The starting design is an antibody Fv modelled against a bacterial MoaD/ThiS family protein.

Target: MVEVKVTFVGLIQRVVGRREEAIRLPQEATLESLIGELVSRYGRELEERLLENGELAAHATVLVNGQNALNCGGLKTRLDEGSPNQVEIVLLGPPLMGG

Starting Fv: VH: EVKLVESGGGLVKPGGSLKLSCAASGFASKYGKASWVRQTPEKRLEWVVSITYAGVKDYLDSVKGRFTVSRDNARNILYLQMTSLRSEDTAMYFCARLDLKNRGPRGDDDVWGAGTSVTVSS VL: DVLMTQTPLSLPVSLGDQASISCRSSQTLVDDDGITYLDWFLQKPGQSPKLLIYKASNRASGVPDRFSGSGSGTDFTLKISRVEAEDLGVYYCFQHLQVPPTFGGGTKLEIK

Modelled complex:
Amino acid sequence: MVEVKVTFVGLIQRVVGRREEAIRLPQEATLESLIGELVSRYGRELEERLLENGELAAHATVLVNGQNALNCGGLKTRLDEGSPNQVEIVLLGPPLMGG
Amino acid sequence: EVKLVESGGGLVKPGGSLKLSCAASGFASKYGKASWVRQTPEKRLEWVVSITYAGVKDYLDSVKGRFTVSRDNARNILYLQMTSLRSEDTAMYFCARLDLKNRGPRGDDDVWGAGTSVTVSS
Amino acid sequence: DVLMTQTPLSLPVSLGDQASISCRSSQTLVDDDGITYLDWFLQKPGQSPKLLIYKASNRASGVPDRFSGSGSGTDFTLKISRVEAEDLGVYYCFQHLQVPPTFGGGTKLEIK
Repeated sequence: MVEVKVTFVGLIQRVVGRREEAIRLPQEATLESLIGELVSRYGRELEERLLENGELAAHATVLVNGQNALNCGGLKTRLDEGSPNQVEIVLLGPPLMGG
Repeated sequence: EVKLVESGGGLVKPGGSLKLSCAASGFASKYGKASWVRQTPEKRLEWVVSITYAGVKDYLDSVKGRFTVSRDNARNILYLQMTSLRSEDTAMYFCARLDLKNRGPRGDDDVWGAGTSVTVSS
Repeated sequence: DVLMTQTPLSLPVSLGDQASISCRSSQTLVDDDGITYLDWFLQKPGQSPKLLIYKASNRASGVPDRFSGSGSGTDFTLKISRVEAEDLGVYYCFQHLQVPPTFGGGTKLEIK
């Protein structure tokens, strides 16, 4: 099993209702595996906020051990290095256009 | 529209084996928890097994060691390999997407197939 | 395992009547997050179960407002304010706080 500590920042807390959560995943887990587990716990409301067209949504930032997942492998970013892995999910909201 | 279609049921003798399949058609989220739920001839509903996208599995104690759930995430297909079948396993087996212990603000995204019949009889 | 006890087992009604179905769990269905993990399903003849009520009191999408769920802790009630022909079938309560998730034995709503 792979241990992951997930931290939730910003508007994502409206769905999750907590700052952090420990999650255990099977070996060879990826960020996509983690998102699947989060969707099983929080439903489509979480999925719709984090994913867009099968990819991470533009306004959602996911850091895996301090690195932006989009710079590592996106949804395929591996989580089987180190234990526990640190994942921060930041959803600050959609851009506001003056008004 | 999301549809779940089960197959692989049939008549089998005690101690026998069957493999059930469930294919999703339409636009089905691949990230949801997938489950098998059975309905006995007495119309009792019984959850049997669930599997997450990541492959985390939960089994009803009475089927542990005899049933194996798996999923093909790329094809969005759910399987149930049943072995050492007993007469009490006789039921209609439903494939279902259930929001089990959904902690979010919603919990209304259940989808059920029409079921496949399993009869275990000597 | 959490035992779910439904009463009555059979509920004969006339169309237009109010119907009330009780479900009792052997353990609380409220978790430390304040959420009640109790759903109600209807299975019409020849069909698979369909979600009516989730988290004790929330109507699923498309469910008419004549259906209402209430209760907390271990005692739950499903009410139908004016029974229509399409409401006939078997109603199941379902807990999914504890593994294994478990169903009630069912309540058959039928015409007198």

Numbering runs sequentially along each chain rather than following an antibody scheme. All structures and effects here are computed predictions, untested at the bench.

The Fv sits on the target through VH, with no steady contact from VL. CDR-H1 and CDR-H2 lie along the target helix bearing Glu32, Gly36 and Val39, while CDR-H3 reaches around its end, near target Arg41 and Tyr42. Each design is compared with the baseline, meaning the best design so far.

## Design 1: VH Tyr53 and Asn102

Serine in place of Tyr53, with aspartate in place of Asn102, computes as strongly negative for binding. In the baseline, Tyr53 hydrogen-bonds to target Glu32 and covers the adjoining helix, while Asn102 rests against target Tyr42. The variant has no reliable pose, so its contacts are unknown and neither replacement can be singled out. Both are dropped.

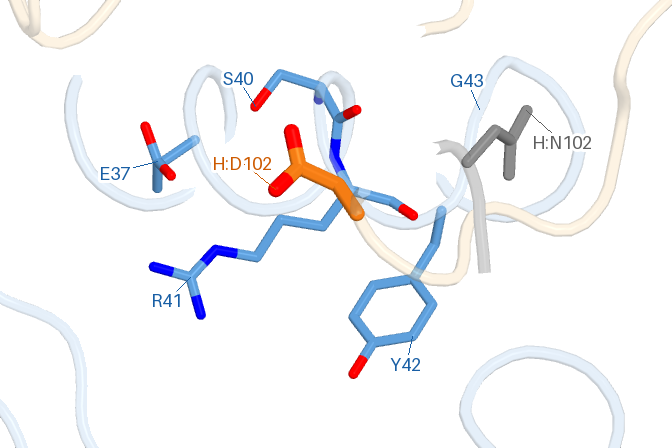
Aspartate (orange) in place of VH Asn102 (gray), overlaid on the earlier pose, with target Ser40, Arg41 and Tyr42 in blue. Each close-up shows one of several predicted models, with close polar atoms joined by dashes; the discussion ignores those that don't recur across predictions.

## Design 2: VH Gly104

Valine in place of Gly104 is worth a look, because it is predicted to impair binding. Glycine only grazes the target. Valine packs against target Tyr42, but VH Asn102 loses that ring and VH Pro105 loses target Val15. The side chain may displace its neighbours, and glycine stays.

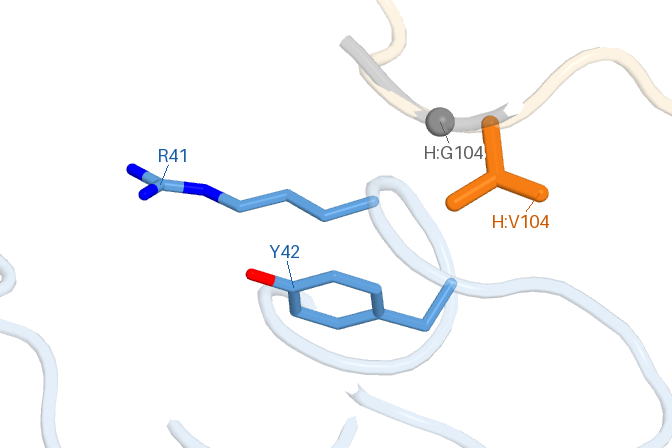
Valine in place of VH Gly104 near target Arg41 and Tyr42, with the old binder overlaid on the new pose.

## Design 3: VH Asp110

Swapping in asparagine in place of Asp110 is expected to make the Fv a stronger binder. The replacement removes a negative charge with little change in shape. Neither residue touches the target steadily, so the contacts leave the gain unexplained. This becomes the baseline.

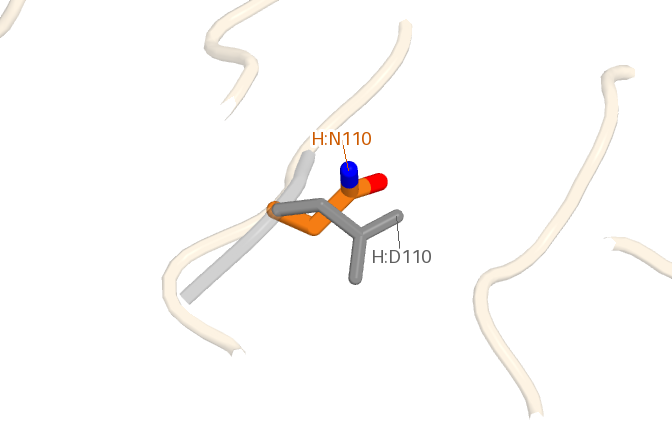
Asparagine in place of VH Asp110, with no target residue close enough to draw.

## Design 4: VH Ala54 and Val56

Glycine in place of Ala54, with isoleucine in place of Val56, computes as negative for binding. Isoleucine keeps the contact with target Pro26 and adds Leu25, but glycine gives up alanine's packing against target Ser33. The lost methyl or a looser loop may outweigh the extra reach. Neither is kept.

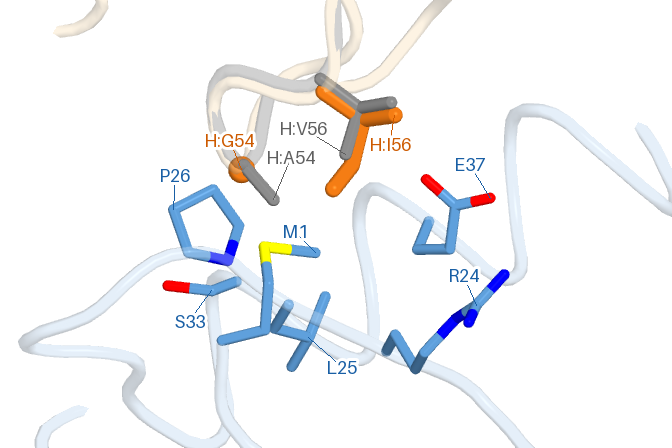
Glycine and isoleucine in place of VH Ala54 and Val56, near target Leu25, Pro26 and Ser33.

## Design 5: VH Ala28

Threonine in place of Ala28 deserves a look, because it weakens modelled binding. Alanine makes no steady contact, and threonine merely brushes target Arg44. New hydrogen bonds appear elsewhere, but VH Arg103 loses its salt bridge to target Glu21, and VH Tyr53 and Asn102 lose some packing. The cost seems indirect, and alanine stays.

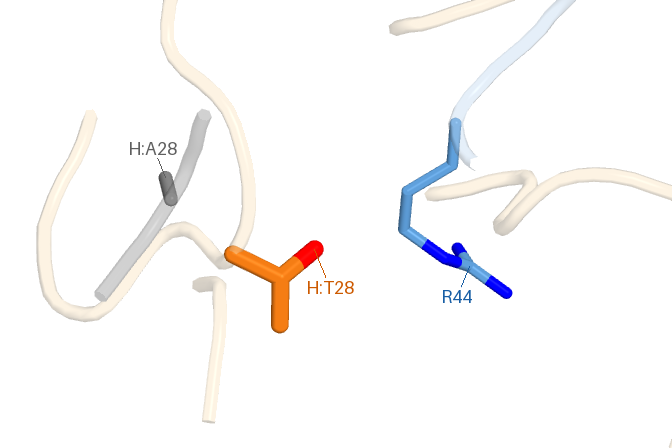
Threonine in place of VH Ala28, beside target Arg44.

## Design 6: VH Tyr31

Phenylalanine in place of Tyr31 is predicted to leave a weaker binder. The ring still lies against target Gly36, Val39 and Leu51, but loses its packing with Glu47 and its hydrogen bond to Glu32. The salt bridge from VH Lys30 to that same Glu32 also goes, suggesting that the hydroxyl organizes a small polar network. Tyrosine stays.

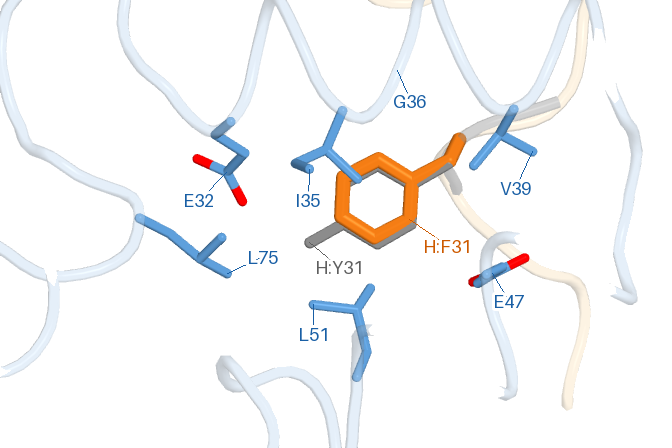
Phenylalanine in place of VH Tyr31, among target Glu32, Val39, Glu47 and Leu51.

## Design 7: VH Ala28 and Lys101

Computed against the baseline, threonine in place of Ala28 with arginine in place of Lys101 is negative for binding. Threonine now hydrogen-bonds to target Arg44, while arginine, like lysine, only skims target Arg41. As with threonine alone, VH Tyr53 loses target Ser33, possibly a shared cost. The baseline stands.

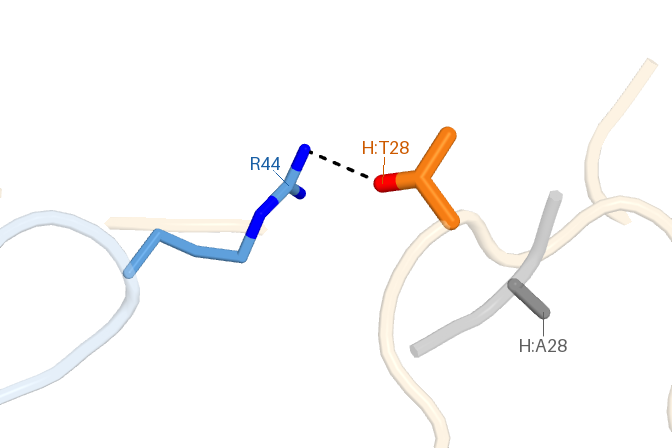
Threonine in place of VH Ala28, with target Arg44.

## Design 8: VH Pro105 and Asp108

Lysine in place of Pro105, with glycine in place of Asp108, merits a look because it lowers predicted affinity. Proline's packing against target Val15 gives way to a glancing approach to target Arg14, an unpromising partner for lysine. Position 108 has no steady contact either way, though glycine could loosen the loop. Both are dropped.

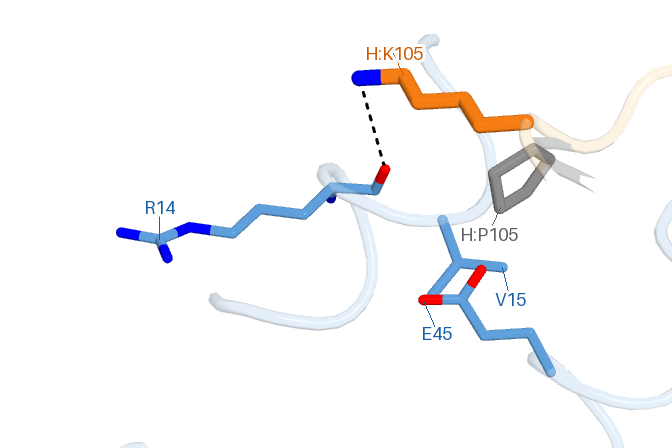
Lysine in place of VH Pro105, near target Arg14, Val15 and Glu45.

## Design 9: VH Ser29 and Arg106

Putting asparagine in place of Ser29 and tryptophan in place of Arg106 is expected to leave a much weaker binder. Arg106 hardly reaches target Glu45, whereas tryptophan lies against target Gly43 and Arg44. However, serine's hydrogen bond to target Glu47 disappears, and VH Tyr53 loses target Ser33. The new packing apparently cannot compensate, and neither is kept.

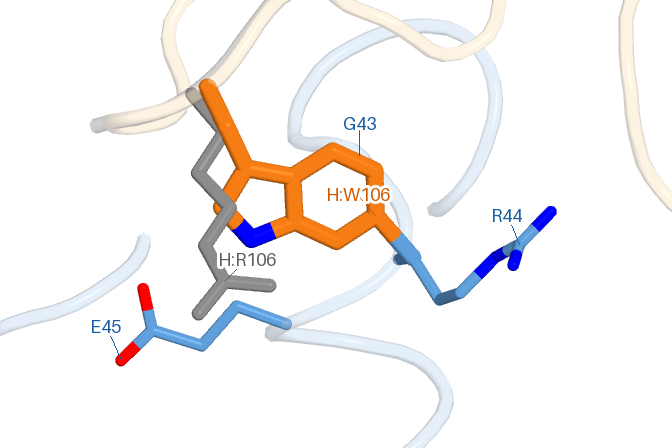
Tryptophan in place of VH Arg106, near target Gly43, Arg44 and Glu45.

## Design 10: VH Tyr31 and Arg103

Tryptophan in place of Tyr31, with leucine in place of Arg103, computes as strongly negative for binding. The larger ring additionally reaches target Ile35 and Leu75, but target Glu32 loses its hydrogen bond from this position and its salt bridge with VH Lys30. Leucine keeps target Tyr42 while losing arginine's salt bridge to Glu21 and backbone bond to Arg41. Despite new polar contacts elsewhere, these losses probably dominate. The baseline stands.

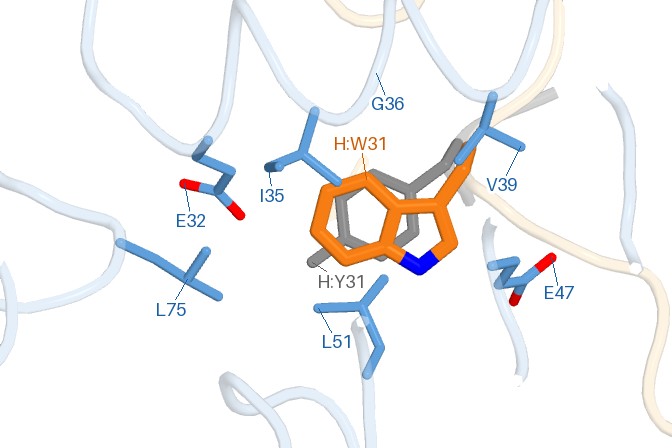
Tryptophan in place of VH Tyr31, among target Glu32, Ile35, Leu51 and Leu75.

## Design 11: VH Pro105 and Arg106

Tyrosine in place of Pro105, with glutamate in place of Arg106, is worth a look because it improves predicted binding. Proline's contact with target Val15 and arginine's faint one with Glu45 go, and neither newcomer touches the target steadily. Elsewhere, some packing is lost, but VH Asn102 gains a hydrogen bond to the backbone of target Val39, and VH Thr52 packs against and hydrogen-bonds to target Glu37. The pair may help by reseating the loops. Both join VH Asn110 in the new baseline.

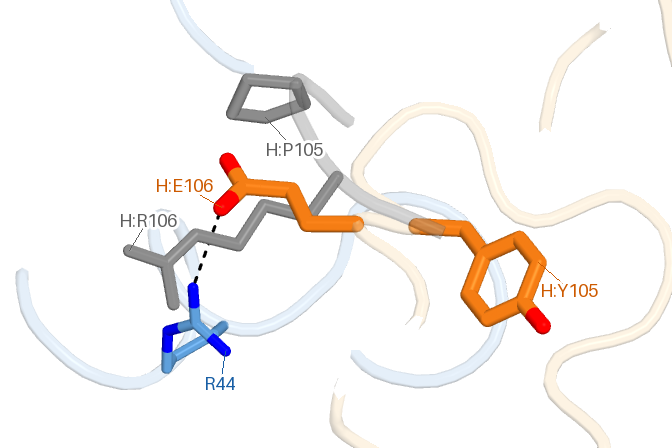
Tyrosine and glutamate in place of VH Pro105 and Arg106 near target Arg44, with the old binder overlaid on the new pose.

## Design 12: VH Asn102

Aspartate in place of Asn102 is predicted to leave a far weaker binder. In this baseline, asparagine hydrogen-bonds to the backbone of target Val39, Ser40 and Gly43. Aspartate makes only glancing contacts, and neighbouring VH Arg103 loses its backbone bonds too. A helix's C-terminal end exposes carbonyl oxygens, which plausibly welcome an amide donor and repel a carboxylate. Asparagine stays.

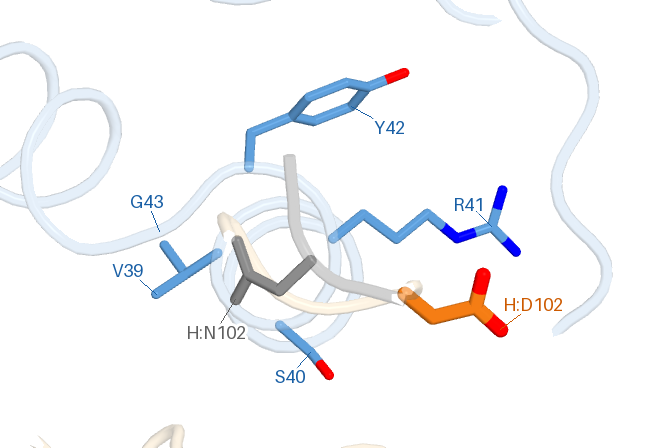
Aspartate in place of VH Asn102, beside target Val39 through Gly43.

## Design 13: VH Ser29 and Gly104

Asparagine in place of Ser29, with lysine in place of Gly104, computes as strongly negative for binding. Position 29 again loses its hydrogen bond to target Glu47. Lysine, like valine earlier, leans on target Tyr42 while VH Asn102 loses contacts, here including bonds to target Val39 and Ser40. Either replacement could be responsible, and both are dropped.

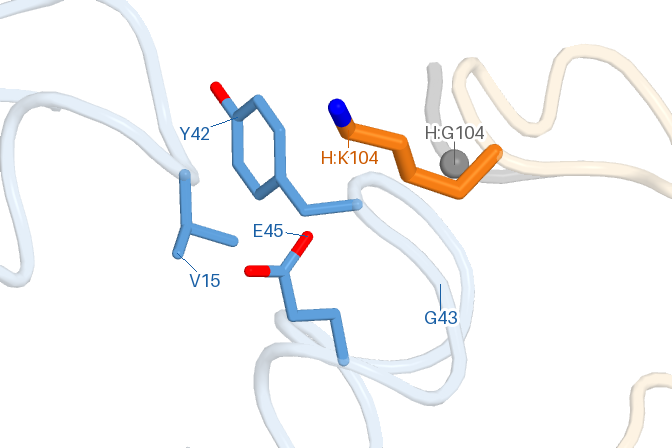
Lysine in place of VH Gly104, near target Val15, Tyr42, Gly43 and Glu45.

## Design 14: VH Tyr31 and Thr52

Phenylalanine in place of Tyr31, with histidine in place of Thr52, deserves a look because it sharply impairs modelled binding. Phenylalanine loses target Glu32. Histidine preserves threonine's hydrogen bond to target Glu37 but not its packing, and VH Tyr53 comes off target Gly36. Phenylalanine is unfavorable alone, and histidine's bulk may add to the cost. Neither is kept.

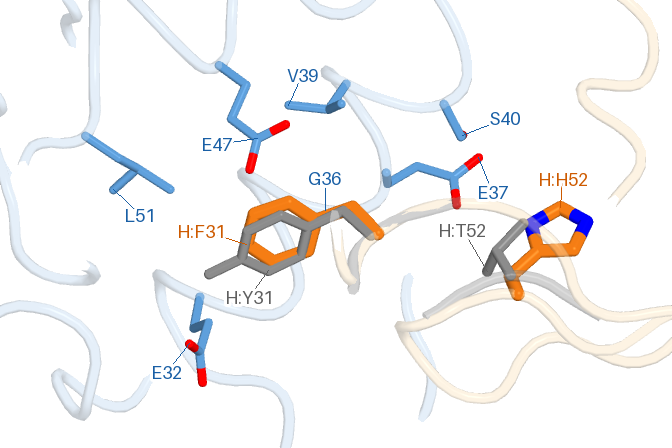
Phenylalanine and histidine in place of VH Tyr31 and Thr52, near target Glu32, Gly36 and Glu37.

## Design 15: VH Arg103

Swapping in glutamate in place of Arg103 is expected to leave a much weaker binder. Arginine hydrogen-bonds to the backbone of target Val15 and Arg41 and packs against Val16 and Tyr42. Glutamate holds none of these, the pose shifts, and VH Asn102 loses its bonds to target Val39 and Ser40. A shorter, acidic side chain probably cannot anchor the loop. Arginine stays.

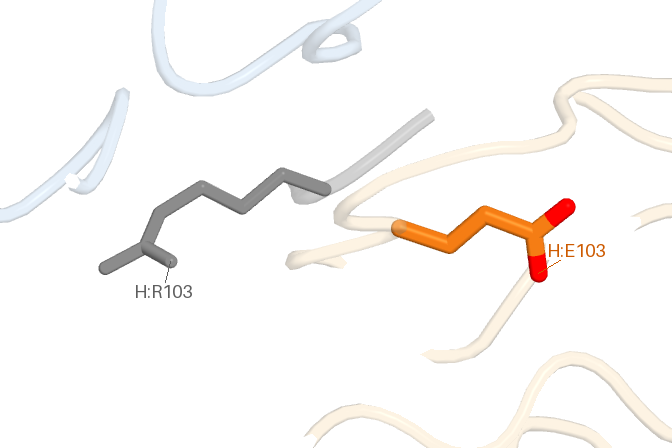
Glutamate in place of VH Arg103, with the old binder overlaid on the new pose and no target residue close enough to draw.

## What the predictions favor

The best overall is design 11, with asparagine in place of VH Asp110, tyrosine in place of Pro105 and glutamate in place of Arg106. It is predicted to bind far better than the start, with a confidently modelled interface.

Final Fv: VH: EVKLVESGGGLVKPGGSLKLSCAASGFASKYGKASWVRQTPEKRLEWVVSITYAGVKDYLDSVKGRFTVSRDNARNILYLQMTSLRSEDTAMYFCARLDLKNRGYEGDDNVWGAGTSVTVSS VL: DVLMTQTPLSLPVSLGDQASISCRSSQTLVDDDGITYLDWFLQKPGQSPKLLIYKASNRASGVPDRFSGSGSGTDFTLKISRVEAEDLGVYYCFQHLQVPPTFGGGTKLEIK

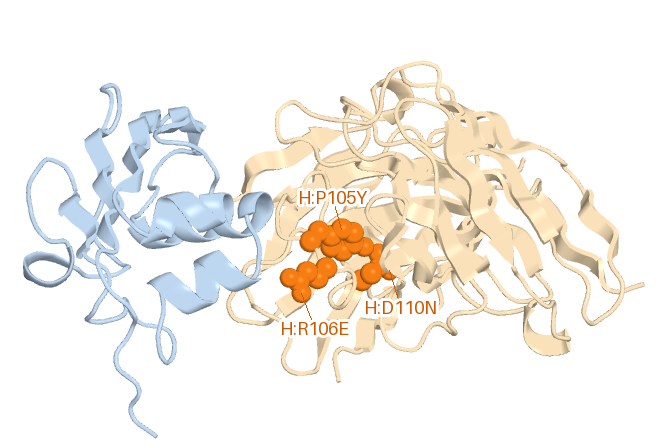
The final complex, with the target pale blue, the binder pale orange and side chains that differ from the start as orange spheres.

Along the target helix, the predictions favor tyrosine at VH 31, supplying both a ring for packing and a hydroxyl for target Glu32. VH Lys30 and Tyr53 also engage that glutamate, while the small hydroxyl side chains of VH Ser29 and Thr52 meet target Glu47 and Glu37, though none of these is varied alone. At the helix end, the models favor hydrogen-bond donors for the target backbone: a neutral amide at VH 102 and arginine at 103, followed by glycine at 104.

The predicted gains come from VH 110 and the 105/106 pair, which end up without steady target contact. The models disfavor acids at VH 102 or 103, threonine at 28, and extra bulk that gains packing at the expense of existing hydrogen bonds.